# Shaping a minibinder around a tryptophan on a DUF4406 protein

A tryptophan on a short helix, surrounded by hydrophobic patches and charged side chains, was the most distinctive residue of the site. The target was a DUF4406 domain-containing protein from an uncultured Bacteroides species, and the binder was a 76-residue minibinder with three helices. Structures and binding effects alike were computed, so however plausible they look, none was measured.

Target sequence: MKVFISGPMKGYPNFNKEAFDQAEKELVQQGYTVFNPAWMDFSGEWTKQDKRAIDAAIMSRCDAVYQLPGWDGLENSGSRMEYAFAQEAGMIFLEKDADSFFFVVNKED

Starting binder sequence: SRERLLKKLKQLEKKFEEMLEELENGENIEAIASYLAGDDGDDFDEGKSPEELMRRLRTQIRIVKEAIEEAEAEEQ

The two are predicted to dock like this:
């Protein structure tokens, strides 16, 4: 199962890389294949629109999304748009329990 | 547009592959770890081991290649 990690980056120390990397490690340990967007280079010629299009293209190759704490903290953030994409695409949503096990949840809407 | 998306996906793949090649050669390890930390160039004491960085890059490259293949297939 391929999992895309979604979460806030701007406004966090080190673009929240530690949280993305920790989630990736835990998911990999439980047998998931993971795309970690914190490793994408956004300097230079890459616009916000480019990032959003690339994220959507990559998410279309994934089966599930895992959302980091704070993904919904800002309006019009990339992670909020990724939530809308994942809902419309019918992607699987994962949550992590207190023992760091991932499980499938239904986002009732 | 699809053409712009495909161009950007290929640029992303190329960047990941270049970093992987440099790590495989034991070159620019600190600079690559710092670059992966974001666009600010923050002081980054130490990233992950080069071996772990390479393994993670290989996974990222594989998924990006799948997205490229999908985008190219839709050109038919």
């Amino acid at each position: 199962m391929k999992v895309f990690i979604s979460g806030p980056m701007k406004g966090y120390p080190n673009f929240n890389k530690e949280a993305f990397d920790q989630a990736e490690k835990e998911l990999v340990q439980q047998g998931y294949t993971v795309f970690n967007p914190a490793w994408m280079d956004f300097s230079g010629e890459w616009t916000k629109q480019d990032k959003r299009a690339i994220d959507a293209a990559i998410m279309s190759r994934c089966d599930a999304v895992y959302q980091l704490p704070g993904w919904d903290g800002l309006e019009n953030s990339g992670s909020r748009m990724e939530y809308a994409f994942a809902q419309e695409a019918g992607m699987i949503f994962l949550e992590k329990d207190a023992d760091s096990f991932f499980f499938v949840v239904n986002k009732e809407d | 547009s699809r053409e712009r998306l495909l161009k950007k996906l290929k640029q992303l793949e190329k960047k990941f592959e270049e970093m992987l090649e440099e790590l495989e050669n034991g070159e620019n390890i600190e600079a690559i770890a710092s670059y992966l930390a974001g666009d600010d160039g923050d002081d980054f004491d130490e990233g992950k081991s080069p071996e772990e960085l390479m393994r993670r890059l290989r996974t990222q490259i594989r998924i990006v290649k799948e997205a490229i293949e999908e985008a190219e297939a839709e050109e038919q």

That tryptophan, target Trp39, began among binder Phe16, Leu36, Leu53, Arg56, Leu57 and Gln60. The binder's first helix lay along target Trp46, Asp50 and Ile54, while its third crossed target Phe35 and reached Arg61. All changes below were made in the binder, each candidate being built on the best design so far.

## D39S/L57I/A67G

With D39S/L57I/A67G, the complex was predicted to be far less stable than with the starting design. Binder Ser39, in a loop, only grazed target Glu18. In the third helix, Ile57 still lay against target Trp39, and Gly67 remained marginally close to target Ala57 and Arg61. These contacts did not explain the drop, though glycine and β-branched isoleucine may have made the helix less favorable.

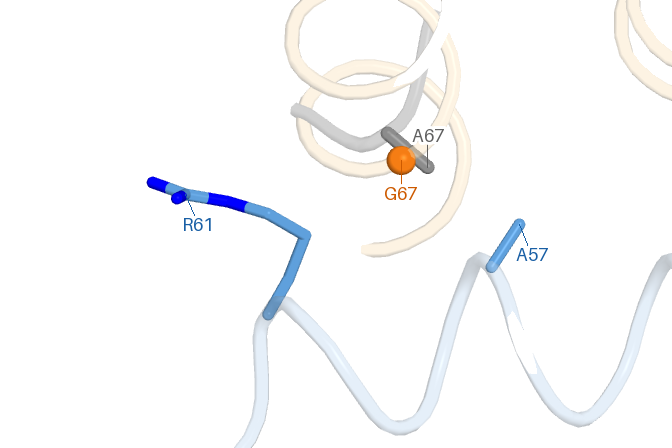
A67G near target Ala57 and Arg61, with the old side chain in gray, the new in orange and target residues in blue. In every panel, a dashed line is a polar contact in that particular model; the text goes by what most predictions agree on, which may be fewer bonds.

## K8L/F16H

The K8L/F16H candidate was expected to bind far less avidly than the best design so far. In the first helix, Lys8 had packed against target Trp46, Asp50 and Ile54, and Phe16 against target Trp39. The candidate could not be placed reliably. A polar histidine may have suited the tryptophan's surroundings poorly, but the two changes were not separated.

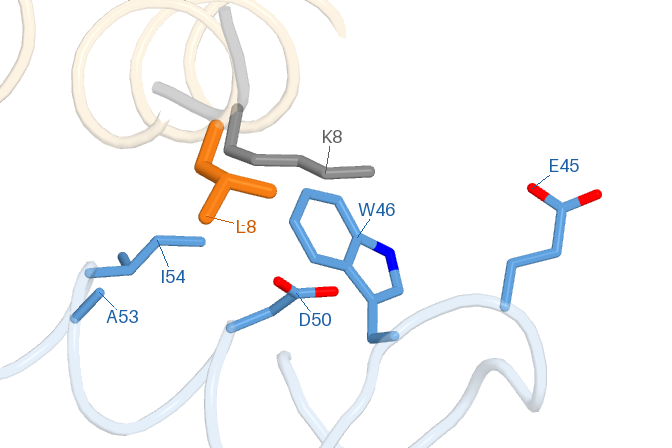
K8L with target Glu45, Trp46, Asp50, Ala53 and Ile54.

## K8H/F44Q

The K8H/F44Q candidate was modelled as associating about as readily as the best design so far. Binder His8 kept the lysine's packing and added hydrogen bonds to target Trp46 and Asp50, and binder Tyr35 gained one to the backbone of target Asp41. Loop position 44 had no lasting contact before or after. The extra bonds brought no evident benefit, perhaps because they only replaced bonds to water.

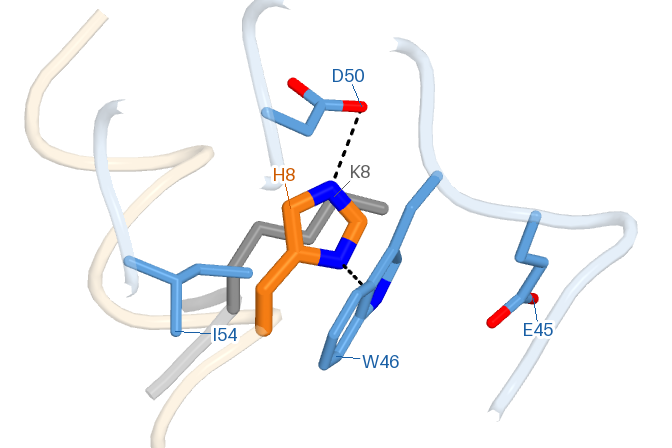
K8H with target Glu45, Trp46, Asp50 and Ile54.

## K8Y/K15H/R56M

Much weaker binding was computed for K8Y/K15H/R56M, and no dependable pose emerged. Besides replacing Lys8, the changes removed Lys15, which had paired with target Asp41, and third-helix Arg56, which had formed salt bridges with target Asp21 and Glu24. Losing positive charge opposite these acids was a plausible cause.

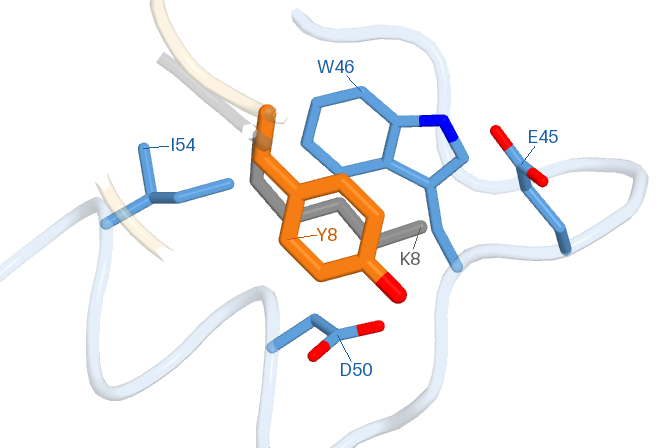
K8Y, laid onto the earlier design's pose, with target Glu45, Trp46, Asp50 and Ile54.

## F44Q/E70Y

For F44Q/E70Y, the predicted call was no real difference. Binder Gln44 again made no steady contact. Late in the third helix, Tyr70 rested against target Arg61 as the glutamate had, but without the salt bridge. An aromatic ring can lie favorably against arginine, which may have compensated.

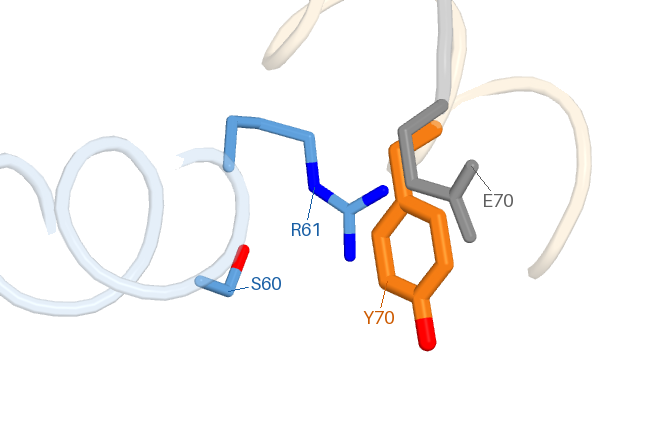
E70Y with target Ser60 and Arg61.

## F44H/R56L

The predicted consequence of F44H/R56L was greatly weakened binding, with no reliable placement. Binder position 44 had been out of steady contact and had tolerated glutamine, so suspicion fell on position 56. Leucine could offer a hydrophobic surface to target Trp39, but no charge to target Asp21 and Glu24.

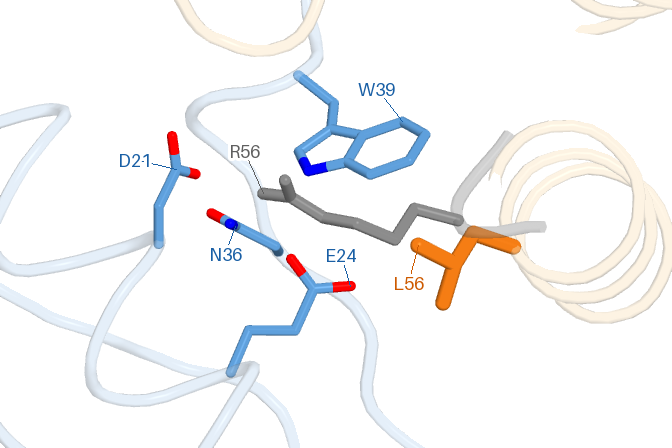
R56L with target Asp21, Glu24, Asn36 and Trp39.

## K8F

With K8F alone, the complex was predicted to be about as stable as before. Binder Phe8 covered target Trp46, Asp50 and Ile54, just as the lysine had. This suggested that packing could do the job here without a positive charge, and that losing the charge did not by itself explain the K8L and K8Y candidates.

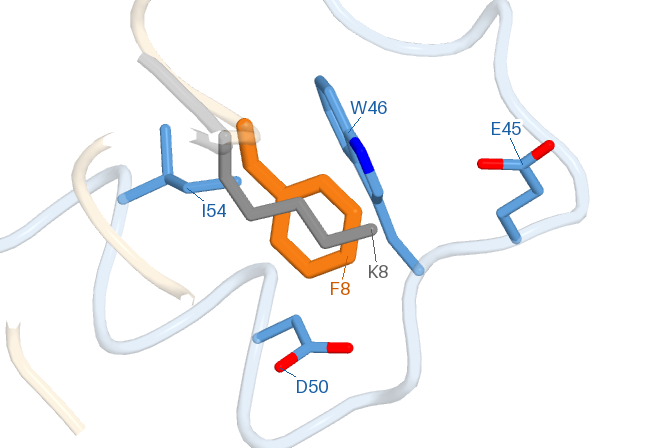
K8F with target Glu45, Trp46, Asp50 and Ile54.

## D40I/T59S/I63Y

The D40I/T59S/I63Y candidate was expected to bind less avidly than the best design so far. Binder Ile40 made no steady contact, and Ser59 only brushed the target, like the threonine before it. In the third helix, Ile63 had packed on target Phe35. Tyr63 spread onto target Lys2, Thr33, Val34, Ile58 and Cys62 as well, hydrogen-bonding to the backbone of Thr33 and Val34.

Binder Tyr35 also bonded to the backbone of target Asp41. However, binder Val64 lost its packing on target Phe35, and binder Glu66 its packing on target Arg61. The larger ring may have gained its contacts at its neighbors' expense.

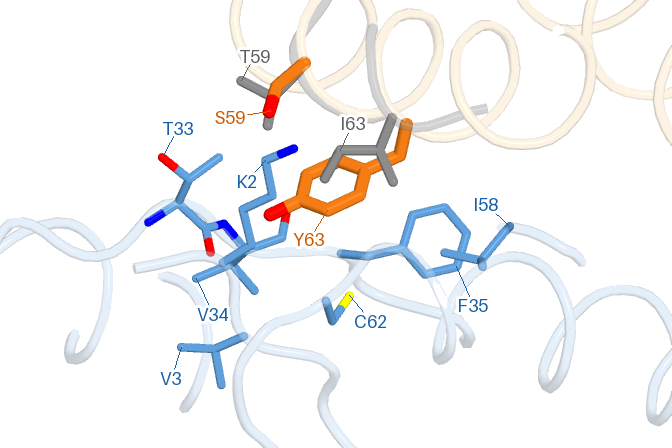
I63Y and T59S with target Lys2, Val3, Thr33, Val34, Phe35, Ile58 and Cys62.

## D39V/E70Y

The D39V/E70Y candidate was modelled as associating about as readily as the best design so far. Binder Val39 just reached target Asn14, and Tyr70 once more traded the salt bridge for packing alone on target Arg61. That ion pair again appeared replaceable.

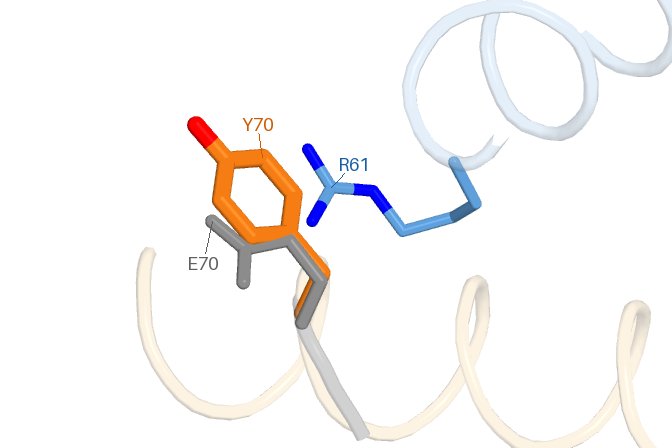
E70Y beside target Arg61.

## R56I/E66A

Far weaker binding was computed for R56I/E66A, and the pose became uncertain. Both changes removed ion pairs from the third helix: those of Arg56 with target Asp21 and Glu24, and that of Glu66 with target Lys2. The result fitted a need for arginine at position 56, although E66A could have contributed.

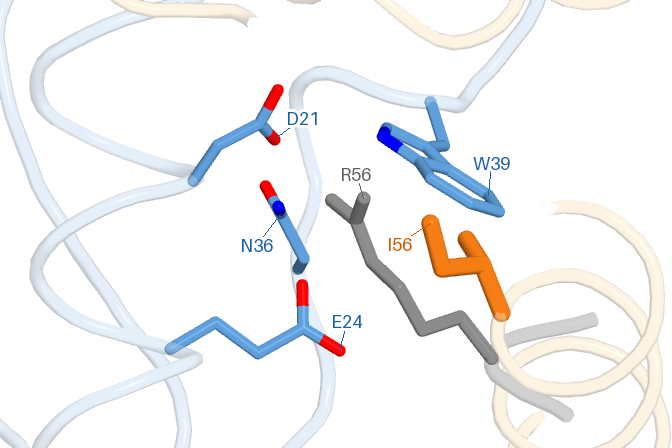
R56I, laid onto the earlier design's pose, with target Asp21, Glu24, Asn36 and Trp39.

## K8N/A37T/Q60H

For K8N/A37T/Q60H, the predicted call was better, and this became the best design so far. Binder Asn8 hydrogen-bonded to target Trp46 and kept its packing there and on Ile54, while leaving Asp50. In the second helix, Thr37 settled against target Asp21, where the alanine had only skimmed Asn14 and Lys17. Binder His60 retained the glutamine's packing on target Phe35 and Trp39 and its bond to the Asn36 backbone.

Elsewhere, binder Phe16 reached target Phe35 and the Gly38 backbone bonded to target Asn14, while binder Leu53 eased off target Trp39. A ring at position 60 may have suited its aromatic neighbors, but no change could be credited alone. All three were carried forward.

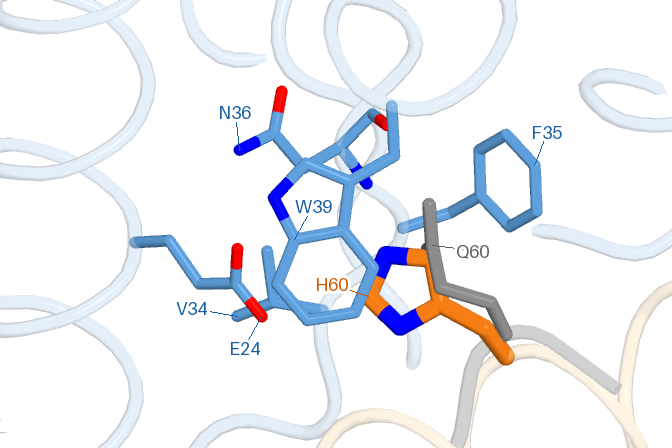
Q60H with target Glu24, Val34, Phe35, Asn36 and Trp39.

## Q11E/E22Q/P50A

The predicted consequence of Q11E/E22Q/P50A was essentially preserved binding. First-helix Gln11 had hydrogen-bonded to target Glu45 and Trp46, whereas Glu11 put a like charge beside Glu45. Binder positions 22 and 50 had no lasting contacts, and Leu53 returned to target Trp39. Any repulsion was apparently small or offset, and the changes were not kept.

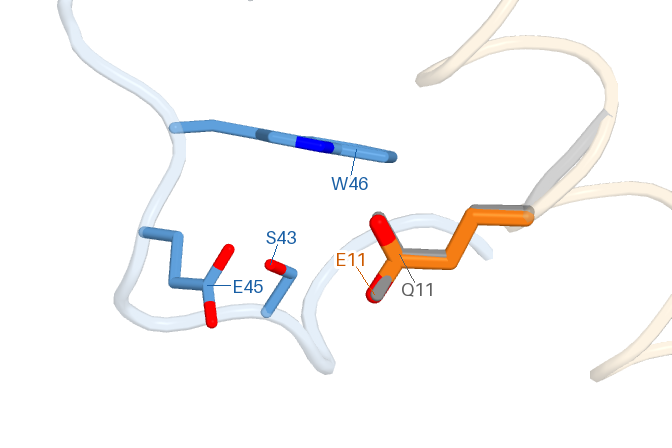
Q11E with target Ser43, Glu45 and Trp46.

## L53F/R62H

With L53F/R62H, the complex was predicted to be about as stable as before. These third-helix positions had only grazed target Trp39 and Thr33, respectively, and neither replacement kept a steady contact. Binder Thr37 gained a backbone-to-backbone hydrogen bond with target Glu18. Both changed positions seemed peripheral in this design.

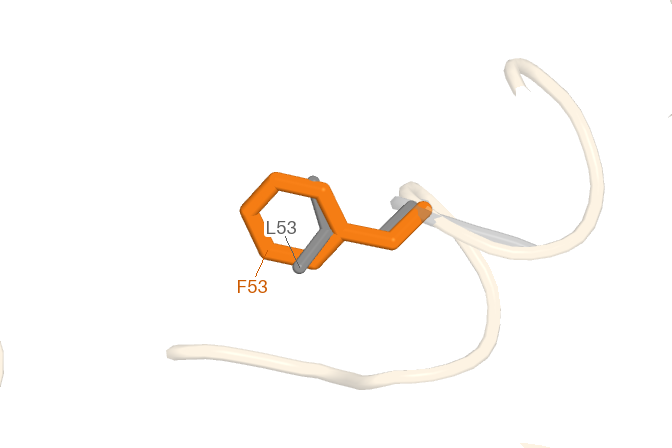
L53F, with no target residue close enough to be drawn.

## T37A/R56I/E66K

The T37A/R56I/E66K candidate was expected to bind far less avidly than the best design so far, and it had no trustworthy pose. It removed binder Thr37 and Arg56, both partners of target Asp21. It also put a positive charge where Glu66 had faced target Lys2 and Arg61. Any of these could have hurt.

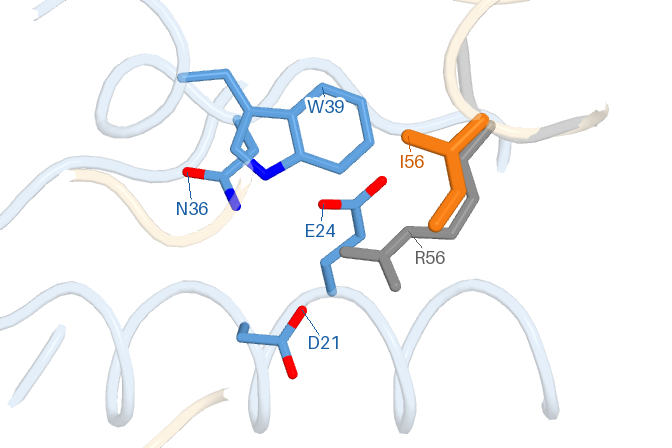
R56I, laid onto the earlier design's pose, with target Asp21, Glu24, Asn36 and Trp39.

## D39Y/K48A

The D39Y/K48A candidate was modelled as associating more readily than the best design so far, and both loop changes were carried forward. Binder Asp39 had hovered near target Glu18, a like charge. Tyr39 packed against that glutamate and hydrogen-bonded to target Gln22. Binder Lys48 had made no steady contact, but the Ala48 backbone bonded to target Asp21.

The backbones of binder Thr37 and Glu46 also bonded to target Glu18 and Gln22, respectively, and binder Leu53 regained target Trp39. Together, the changes seemed to seat the loop along this target helix.

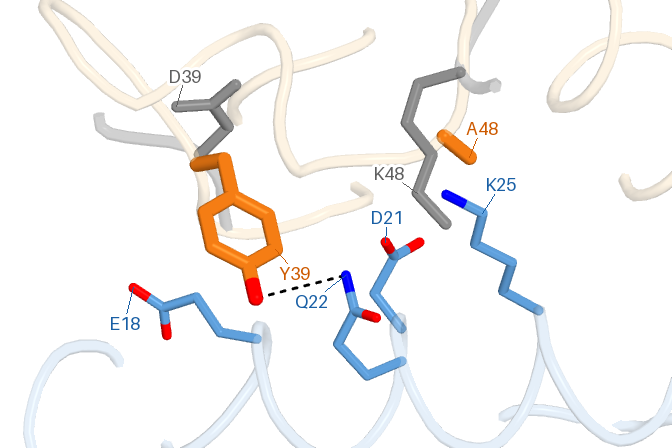
D39Y and K48A with target Glu18, Asp21, Gln22 and Lys25.

## R2M

Tighter binding was computed for R2M, which became the best design so far. Neither arginine nor methionine, at the start of the first helix, touched the target steadily, so contacts did not explain the gain. An indirect effect on the helix was possible.

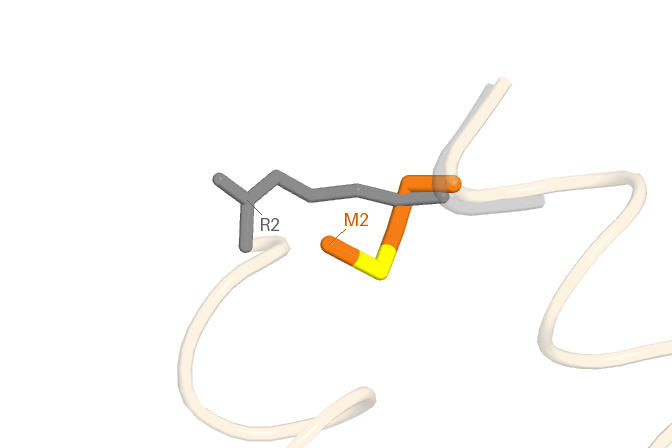
R2M, with no target residue close enough to be drawn.

## Y35A

For Y35A, the predicted call was worse. Second-helix Tyr35 had packed on target Phe42 and hydrogen-bonded to its backbone. Alanine lost both, keeping only the binder's backbone bond to target Lys17. The adjoining loop also shifted: binder Glu46 switched from target Gln22 to Lys25, and binder Ala48 let go of target Asp21. New packing by binder Tyr39 and Ala67 did not make up for this, suggesting that Tyr35 both gripped the target and helped position the loop.

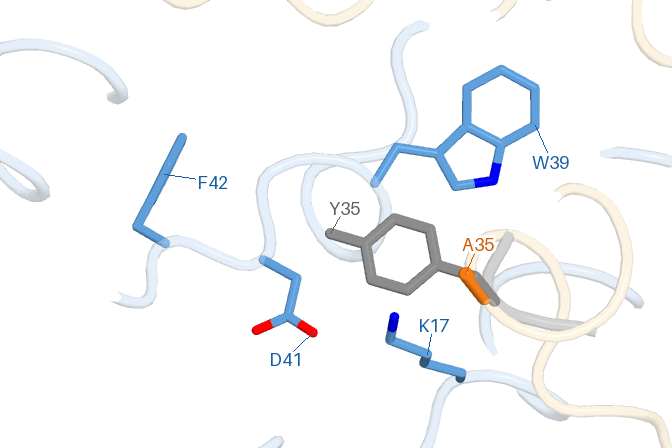
Y35A with target Lys17, Trp39, Asp41 and Phe42.

## R56W

The predicted consequence of R56W was greatly weakened binding, with no credible pose. This change isolated position 56. Binder Arg56 had both lain against target Trp39 and paired with Asp21 and Glu24. Tryptophan supplied bulk without charge, and since methionine, leucine and isoleucine had also appeared only in much poorer candidates, the lost salt bridges were the likeliest common cause.

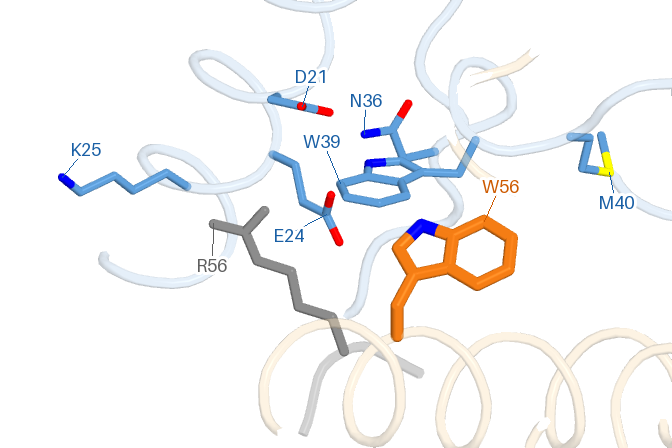
R56W with target Asp21, Glu24, Lys25, Asn36, Trp39 and Met40.

## The resulting design

The best design overall carried R2M/K8N/A37T/D39Y/K48A/Q60H. It was predicted to bind far better than the start, with a confidently modelled interface.

Final binder sequence: SMERLLKNLKQLEKKFEEMLEELENGENIEAIASYLTGYDGDDFDEGASPEELMRRLRTHIRIVKEAIEEAEAEEQ

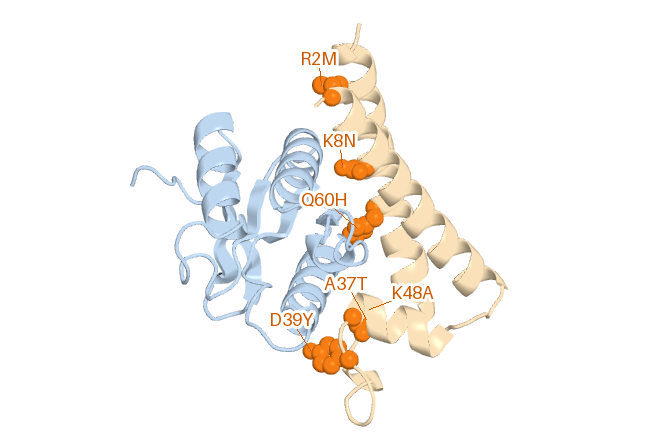
The whole final complex, with the target in pale blue, the binder in pale orange and side chains that differ from the start as orange spheres.

## What this target wants from a binder

The predictions favored an arginine at binder position 56, bridging target Asp21 and Glu24 while lying against Trp39. Around it, they favored hydrophobic cover for target Trp39 and Phe35, supplied by binder Phe16, Leu36, Leu57, Ile63 and Val64, with His60 also bonding to the target backbone. Binder Tyr35 provided a ring and a hydroxyl for target Phe42. Binder Thr37, Tyr39 and Ala48, each introduced with other changes, accompanied closer contact along target Glu18, Asp21 and Gln22.

The edges were more permissive. Binder position 8 packed on target Trp46 and Ile54 with polar or aromatic side chains, and position 70 accepted glutamate or tyrosine opposite target Arg61. Binder Arg4 and Glu66 retained salt bridges with target Asp50 and Lys2.

The predictions most clearly disfavored a hydrophobic replacement for binder Arg56, and also disfavored trimming Tyr35 to alanine. With less certainty, since other changes came along, they argued against histidine at binder position 16, tyrosine at 63, and isoleucine at 57 or glycine at 67.